# Nanobody against a DNA-packaging protein: what the site favored

The site posed a mixed chemical problem. Most of it was a greasy strip of leucine, alanine and valine on helices, which rewards close nonpolar packing. Along one edge ran charged and polar side chains, which reward matched charge and hydrogen bonds. A binder had to satisfy both at once.

The target was a DNA-packaging protein from Oscillospiraceae, possibly only one domain of it. The binder was a nanobody. Structures and verdicts alike were computed from predicted complexes, and no binding was measured.

Target sequence: MLTVQDLRAYLRLTSDKLDQEIQDTMDAAKLDLASAGMNDVDNALVDMAIKLYARWKFNYADKADQYRRDYQELKAALALVYPQGEEDQNV

Starting nanobody: DVQLVESGGGLVHPGGSLRLSCAASGRTGSIAAMGWFRQAPGKDREFVAAIIVSFGIAYYADSVQGRFTISRDNDKNSVYLQMNSLKPEDTAVYYCAARVLREDGDKYSSTGYWGRGTQVTVSS

The two are predicted to dock like this:
């Protein structure tokens, strides 16, 4: 299971001063992925999607646009594996 | 605007093999994943296999793990499902599926596409 401490390290942050922002970012990513069908999934690719989302939101290495596209592409791909069906969804 | 056309279905004896093909046409440059689902009469459609295009990673349902192999060809507009050691419970209509990423300015969305299906029947 991915933790705030894991993401802090992944973002190469050395202090816990942003841990609440990291937690809020993880929560937002999980909500966005759940809307695409990946609710409560413990999967390495879901963890990677959360990492990409965090790098996007923190503008890691000044490449936020690249991480945003990578996140959206992986999210789209995972929707095939965890079908909440956009075409037949009664929302 | 992607169209998916399946082929390769048919009748085989238990223990036999079939290779399904799915050709994608249209705006195929934005395909994020391709895969296969199946639906037996009177049952819900179920996931079989998918390939994540950017990573080249395949996923399989537990019921087919080790017997089925999904692959993508060099032109990347087609995917295949090699089905080995077929069982009567594999009998179903097999549907090709794709998720296509769309980028319009600063917005991303994705759309799912389905083929018409190809019948696979495994019978003595």

Residues are numbered sequentially along each chain as shown. On the target, Leu45, Leu74, Ala76, Ala77, Leu80 and Val81 formed the greasy strip, with Arg68, Arg69, Gln72 and Glu73 along the polar edge. In the starting model, the nanobody's CDR2 and framework lay on the strip, while CDR3 reached across to the edge. This design was the first baseline.

## Trial 1: p.Ile31Tyr + p.Ile52Leu

Ile31, in CDR1, had no steady contact with the target. Ile52, in CDR2, packed on the target's Ala77. With both changes the design was more likely to bind, by the model, and it became the baseline. Leu52 now reached Leu45 as well as Ala77, Tyr31 only grazed Glu73, and the binder's Phe55 gained Met48 and Glu73. The wider nonpolar contact of Leu52 may have helped, though the pair was not separated.

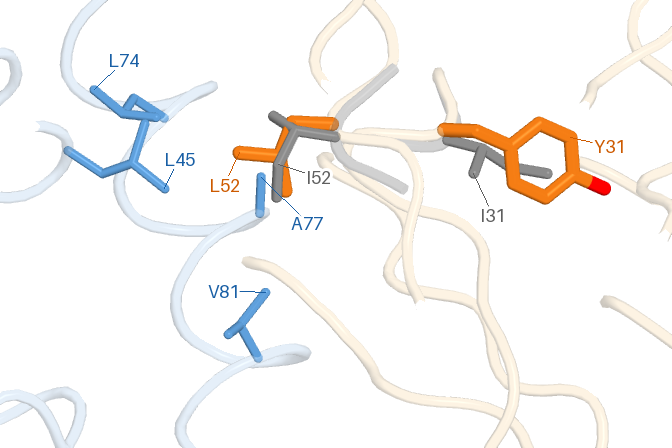
Close-up of p.Ile31Tyr and p.Ile52Leu near target residues Leu45, Leu74, Ala77 and Val81; old side chains are gray, new ones orange and target residues blue. Here and below, any dashes link polar atoms that lie close in one sampled model; the description keeps to bonds found in a majority of the models.

## Trial 2: p.Ile57Val + p.Arg99Asn + p.Gly112Arg

Ile57, in CDR2, packed on Leu45. In CDR3, Arg99 lay against Ala76, Ala79 and Leu80, while Gly112 made no steady contact. The triple change gave a better predicted binder, which was carried forward. Val57 kept Leu45. The side chains of Asn99 and Arg112 hydrogen-bonded to the target backbone at Ala76 and Ala79 respectively, and both packed on Leu80. Tyr59 also gained a hydrogen bond to Asn43. The new polar contacts beside the greasy strip probably contributed, but no single change could be credited.

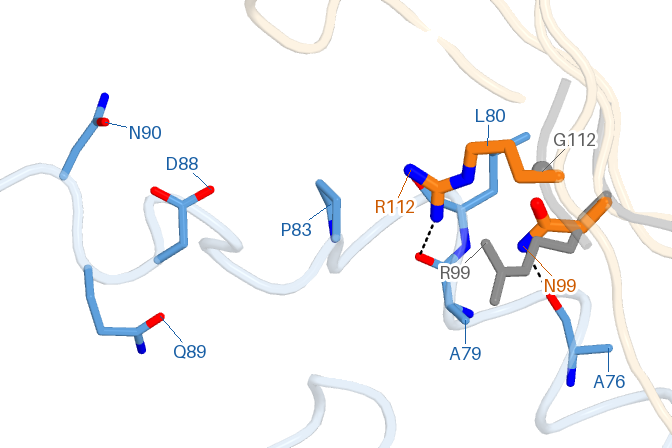
Close-up of p.Arg99Asn and p.Gly112Arg, with target residues Ala76, Ala79, Leu80 and Pro83 among those drawn.

## Trial 3: p.Leu101Pro + p.Asp106Lys

Both positions are in CDR3. Leu101 packed on Gln72 and Glu73, and the backbone of Asp106 hydrogen-bonded to Arg68. The model rated this variant a far poorer binder, and the baseline stayed. Neither new residue held a steady contact, the pose shifted, and Tyr108 lost Arg69. Lys106 also brought positive charge towards an arginine-rich edge, which may have added repulsion.

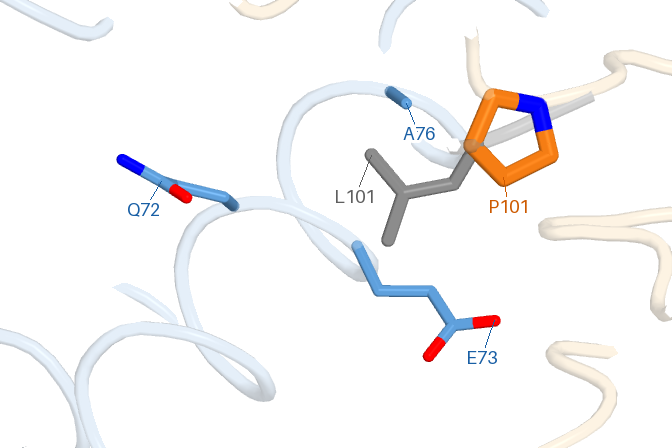
Close-up of p.Leu101Pro with target residues Gln72, Glu73 and Ala76.

## Trial 4: p.Tyr31Ile + p.Arg102Tyr

In the current baseline, neither Tyr31 in CDR1 nor Arg102 in CDR3 had a steady contact with the target. The first change restored the starting residue. Together they made the design more likely to bind, by the model, and it became the new baseline. Ile31 and Tyr102 made no steady contact either, so the contacts do not explain the gain.

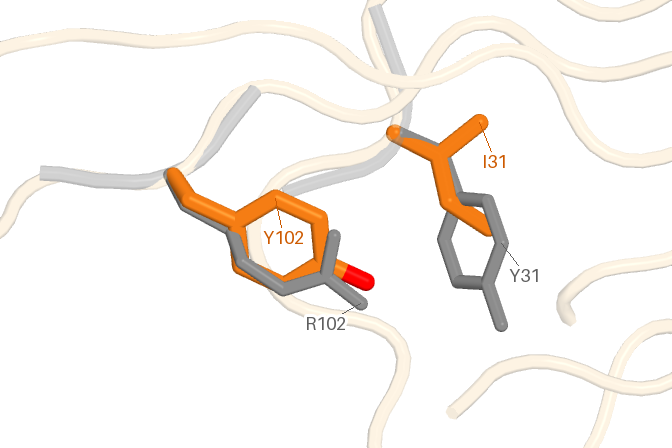
Close-up of p.Tyr31Ile and p.Arg102Tyr; no target residue is close enough to be drawn.

## Trial 5: p.Ser54Thr + p.Tyr108Trp

Ser54, in CDR2, hydrogen-bonded to Glu73. Tyr108, in CDR3, packed on Arg68, Arg69 and Gln72. The pair was a poorer predicted binder, so the baseline was kept. Trp108 covered the same three residues, whereas Thr54 merely brushed Glu73. The lost hydrogen bond is one plausible cause, although the bulkier tryptophan cannot be ruled out.

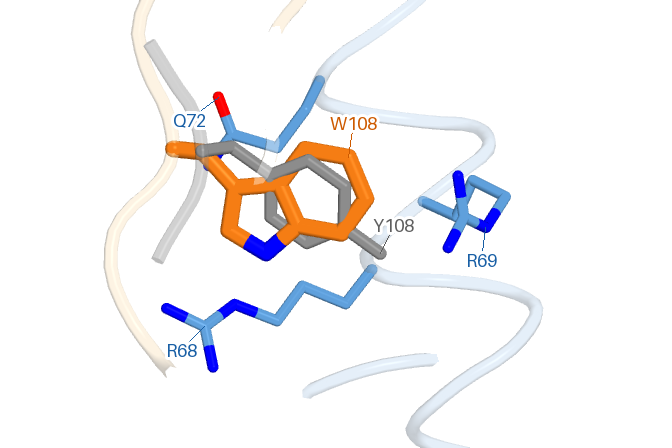
Close-up of p.Tyr108Trp with target residues Arg68, Arg69 and Gln72.

## Trial 6: p.Leu52His + p.Tyr59Arg + p.Arg112Glu

Leu52 packed on Ala77 and Leu78. Its CDR2 neighbor Tyr59 packed on Asn43 and Val81 and hydrogen-bonded to Asn43. In CDR3, the side chain of Arg112 hydrogen-bonded to the backbone of Ala79 and packed on Leu80 and Pro83. By the model, the triple variant was far less likely to bind, and the baseline held. Its predicted pose was too uncertain to read new contacts from. Placing more polar or charged groups along a greasy strip probably hurt.

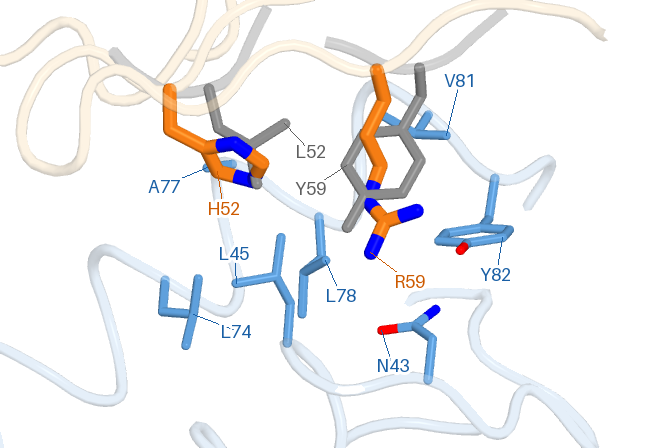
Close-up of p.Leu52His and p.Tyr59Arg, with target residues Asn43, Leu45, Ala77, Leu78 and Val81 among those drawn.

## Trial 7: p.Leu52His + p.Lys107Ser

Leu52 again started on Ala77 and Leu78, while Lys107, in CDR3, just brushed Arg68. This was a far poorer predicted binder, and the baseline did not change. His52 kept Ala77 but lost Leu78, and Ser107 touched Arg68 as lightly as the lysine had. Phe37 also lost Pro83. Histidine's polarity suits this nonpolar spot less well than leucine, a likely part of the drop.

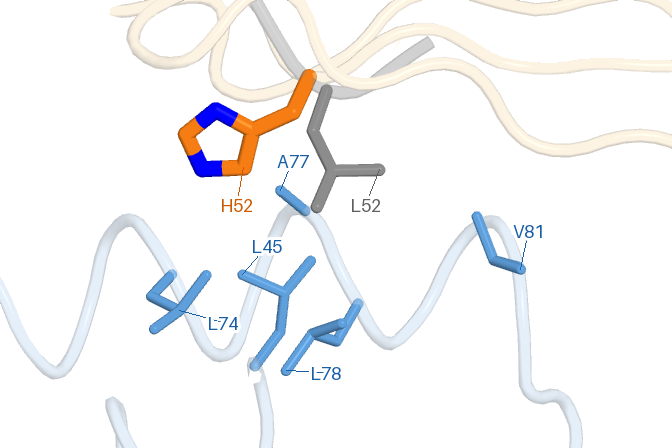
Close-up of p.Leu52His with target residues Leu45, Leu74, Ala77, Leu78 and Val81.

## Trial 8: p.Gly35Ser + p.Leu101Pro

Gly35, in CDR1, lightly touched Leu80, and Leu101 packed on Gln72 and Glu73. The model put the variant far below the baseline as a predicted binder, and the baseline stayed. No reliable pose emerged, so the new contacts are unknown. Proline's rigid ring may not have suited the loop at 101, but the serine at 35 could also have contributed.

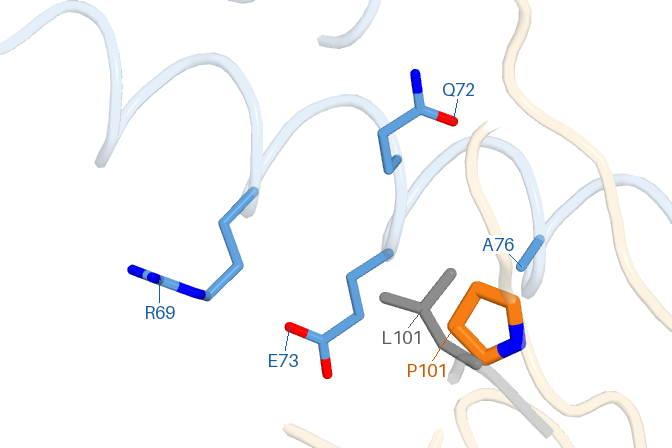
Close-up of p.Leu101Pro, laid onto the earlier design's pose, with target residues Arg69, Gln72, Glu73 and Ala76.

## Trial 9: p.Tyr59Trp + p.Leu101Asn

Tyr59 held Asn43 and Val81, and Leu101 held Gln72 and Glu73. With both replaced, the design was far less likely to bind, by the model, and was not carried forward. Trp59 packed on Leu45 and Val81 but lost Asn43. Asn101 only skimmed Gln72, Glu73 and Ala76, and the Asp106 backbone bond to Arg68 disappeared. The smaller, polar asparagine probably packed less well than leucine.

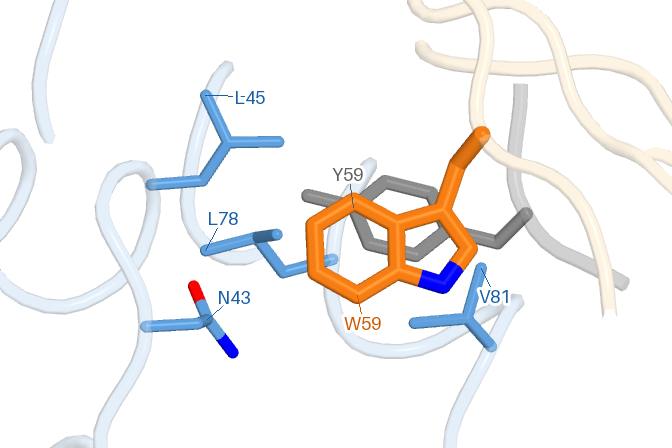
Close-up of p.Tyr59Trp with target residues Asn43, Leu45, Leu78 and Val81.

## Trial 10: p.Asn99Ile + p.Tyr108Glu + p.Thr111Arg

All three positions are in CDR3. Asn99 hydrogen-bonded to the backbone of Ala76 and packed on Leu80, Tyr108 lay across Arg68, Arg69 and Gln72, and Thr111 had no steady contact. The result was a far poorer predicted binder, leaving the baseline in place. Ile99 packed on Ala76 and Leu80 but could not replace the side-chain hydrogen bond. Glu108 formed a salt bridge with Arg68 yet lost Arg69, and Arg111 found no steady partner. The added charge pairing apparently did not offset the losses.

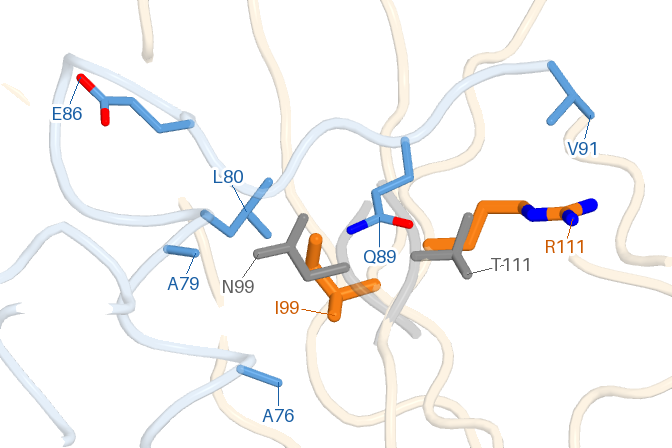
Close-up of p.Asn99Ile and p.Thr111Arg, with target residues Ala76, Ala79, Leu80 and Glu86 among those drawn.

## Trial 11: p.Leu52Tyr + p.Ser54His

Leu52 sat on Ala77 and Leu78, and Ser54 hydrogen-bonded to Glu73. By the model, this pair was far less likely to bind, and the baseline remained. Tyr52 actually touched more of the strip, adding Leu45 and Val81, but His54 only grazed Glu73, Phe37 lost Pro83 and Phe55 lost Leu45. The bulk of tyrosine may have disturbed its neighbors.

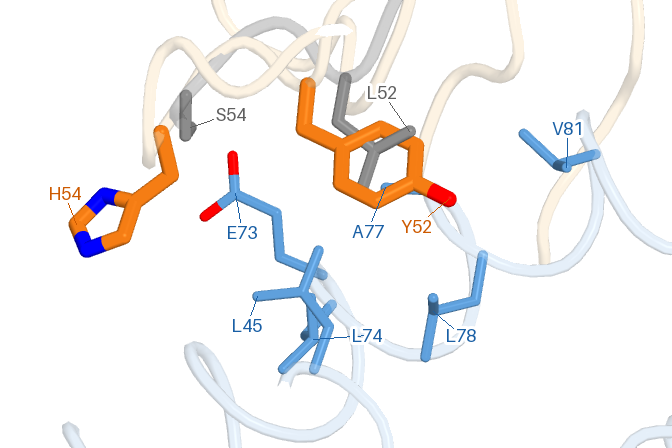
Close-up of p.Leu52Tyr and p.Ser54His, with target residues Leu45, Glu73, Ala77, Leu78 and Val81 among those drawn.

## Trial 12: p.Ser30Lys + p.Ser54Asp

Ser30, in CDR1, brushed Glu73, to which Ser54 hydrogen-bonded. The variant was about as likely to bind as the baseline, by the model, and was not carried forward. Lys30 formed a salt bridge with Glu73, while Asp54 set a like charge close to the same residue. Attraction and repulsion may have roughly canceled.

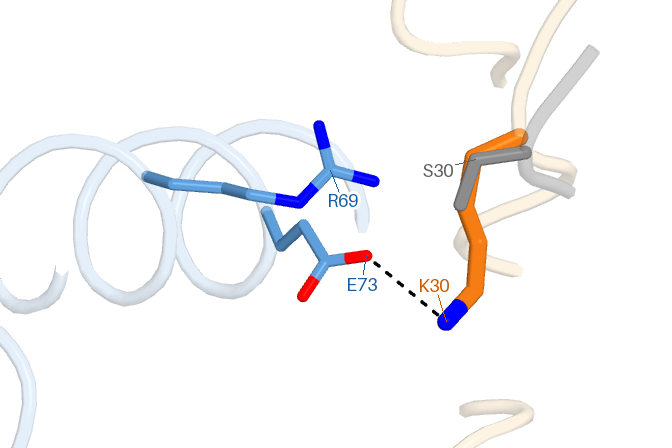
Close-up of p.Ser30Lys with target residues Arg69 and Glu73.

## Trial 13: p.Asn99Glu + p.Glu103Gln

Asn99 held the Ala76 backbone and Leu80, and Glu103, also in CDR3, formed a salt bridge with Arg69. The double change made a poorer predicted binder, and the baseline stood. Glu99 packed on Ala76 alone, and Gln103 barely met Arg69. Tyr59 also let go of Asn43. Neutral glutamine cannot form a salt bridge, which probably accounts for some of the decline.

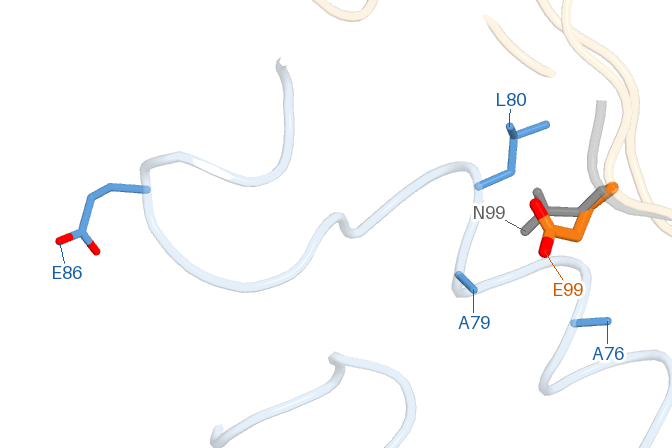
Close-up of p.Asn99Glu with target residues Ala76, Ala79, Leu80 and Glu86.

## Trial 14: p.Val57Ile + p.Asn99Glu

Val57 packed on Leu45, and Asn99 made the same contacts as before. This combination, too, was less likely to bind, by the model, so the baseline was retained. Ile57 kept Leu45, but Glu99 again lost both its hydrogen bond and Leu80. Several CDR2 contacts also rearranged. A charged side chain probably fits poorly beside Leu80, though isoleucine's share remains unknown.

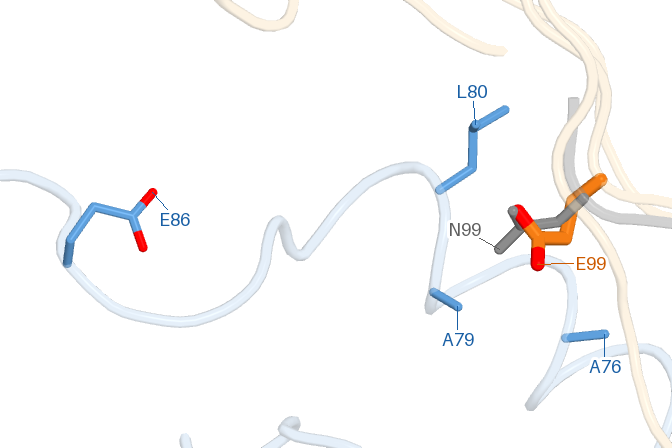
Close-up of p.Asn99Glu, here tried with p.Val57Ile, and target residues Ala76, Ala79, Leu80 and Glu86.

## Trial 15: p.Leu101Asn + p.Arg112Lys

Leu101 packed on Gln72 and Glu73, and Arg112 held the Ala79 backbone, Leu80 and Pro83. The pair was a far poorer predicted binder and did not displace the baseline. Asn101 skimmed its surroundings, while Lys112 kept only Leu80. The Asp106 backbone bond to Arg68 was lost as well. Lysine preserved arginine's positive charge but not its contacts, so charge alone seems not to be what mattered at 112.

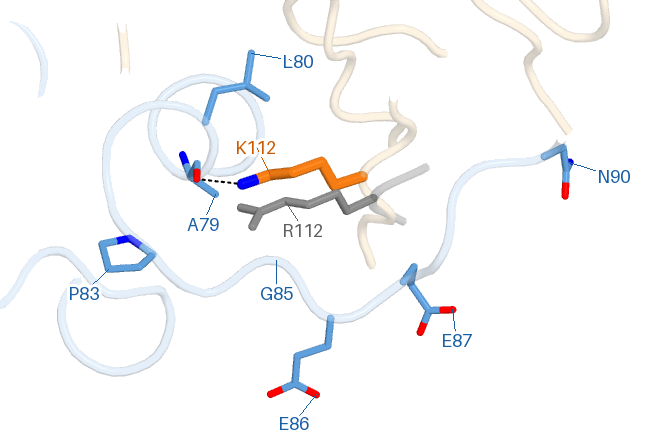
Close-up of p.Arg112Lys, with target residues Ala79, Leu80, Pro83 and Glu86 among those drawn.

## Trial 16: p.Phe55Ser + p.Tyr59His

Phe55, in CDR2, packed on Leu45 and Leu74, and Tyr59 held Asn43 and Val81. Changing both gave a poorer predicted binder, and the baseline was unchanged. Ser55 had no steady contact, and His59 kept only Val81. Losing the large aromatic ring at 55 likely exposed part of the greasy strip.

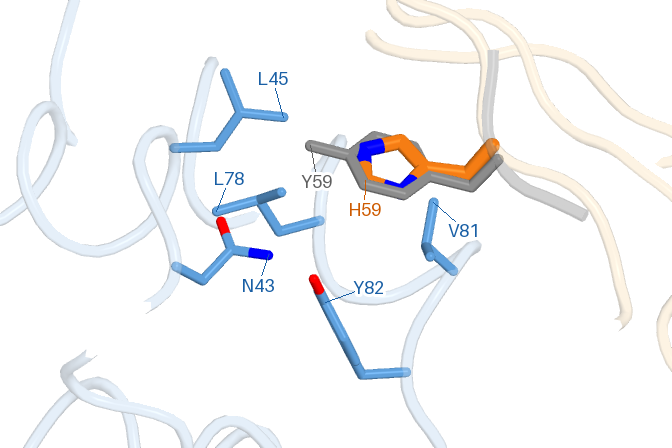
Close-up of p.Tyr59His with target residues Asn43, Leu45, Leu78, Val81 and Tyr82.

## The final design

The best design was the baseline set in Trial 4. It differed from the start by p.Ile52Leu, p.Ile57Val, p.Arg99Asn, p.Arg102Tyr and p.Gly112Arg, and was a far better predicted binder.

Final nanobody: DVQLVESGGGLVHPGGSLRLSCAASGRTGSIAAMGWFRQAPGKDREFVAAILVSFGVAYYADSVQGRFTISRDNDKNSVYLQMNSLKPEDTAVYYCAANVLYEDGDKYSSTRYWGRGTQVTVSS

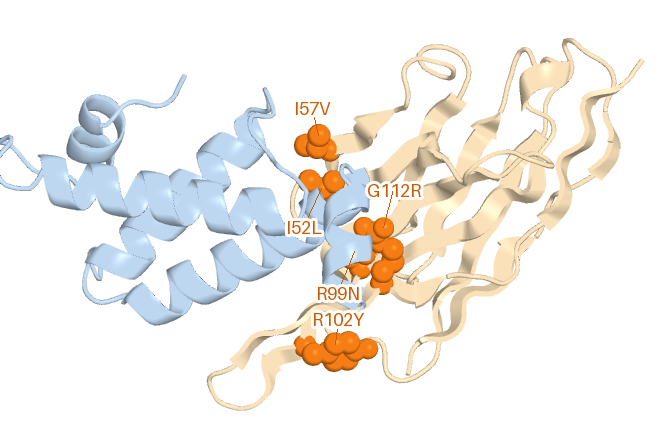
The whole final complex, with the target pale blue, the binder pale orange and the side chains that differ from the start shown as orange spheres.

## What this target wants from a binder

The predictions favor a nonpolar center. Leucine at 52 fits Ala77 and Leu78; variants with histidine or tyrosine there fared far worse, always alongside other changes. Phenylalanine at 55 and tyrosine at 59 extend this surface, with Tyr59 also bonding to Asn43. Valine at 57 covers Leu45, but isoleucine does too, and the choice is unresolved.

In CDR3, the predictions favor asparagine at 99 and arginine at 112, whose side chains reach the target backbone while packing on Leu80. Leucine at 101 looks important: proline and asparagine both appeared only in much poorer variants, though never alone. Along the polar edge, Glu103 pairs with Arg69, Tyr108 covers both arginines, and the backbone at 106 bonds to Arg68. Serine at 54 suits Glu73; aspartate was tolerated only alongside Lys30.

The main things to avoid are polar replacements on the greasy strip, positive charge near Arg68 and Arg69, and trading a hydrogen bond for bulk. Positions 31 and 102 remain open, because their effects came without contacts to explain them.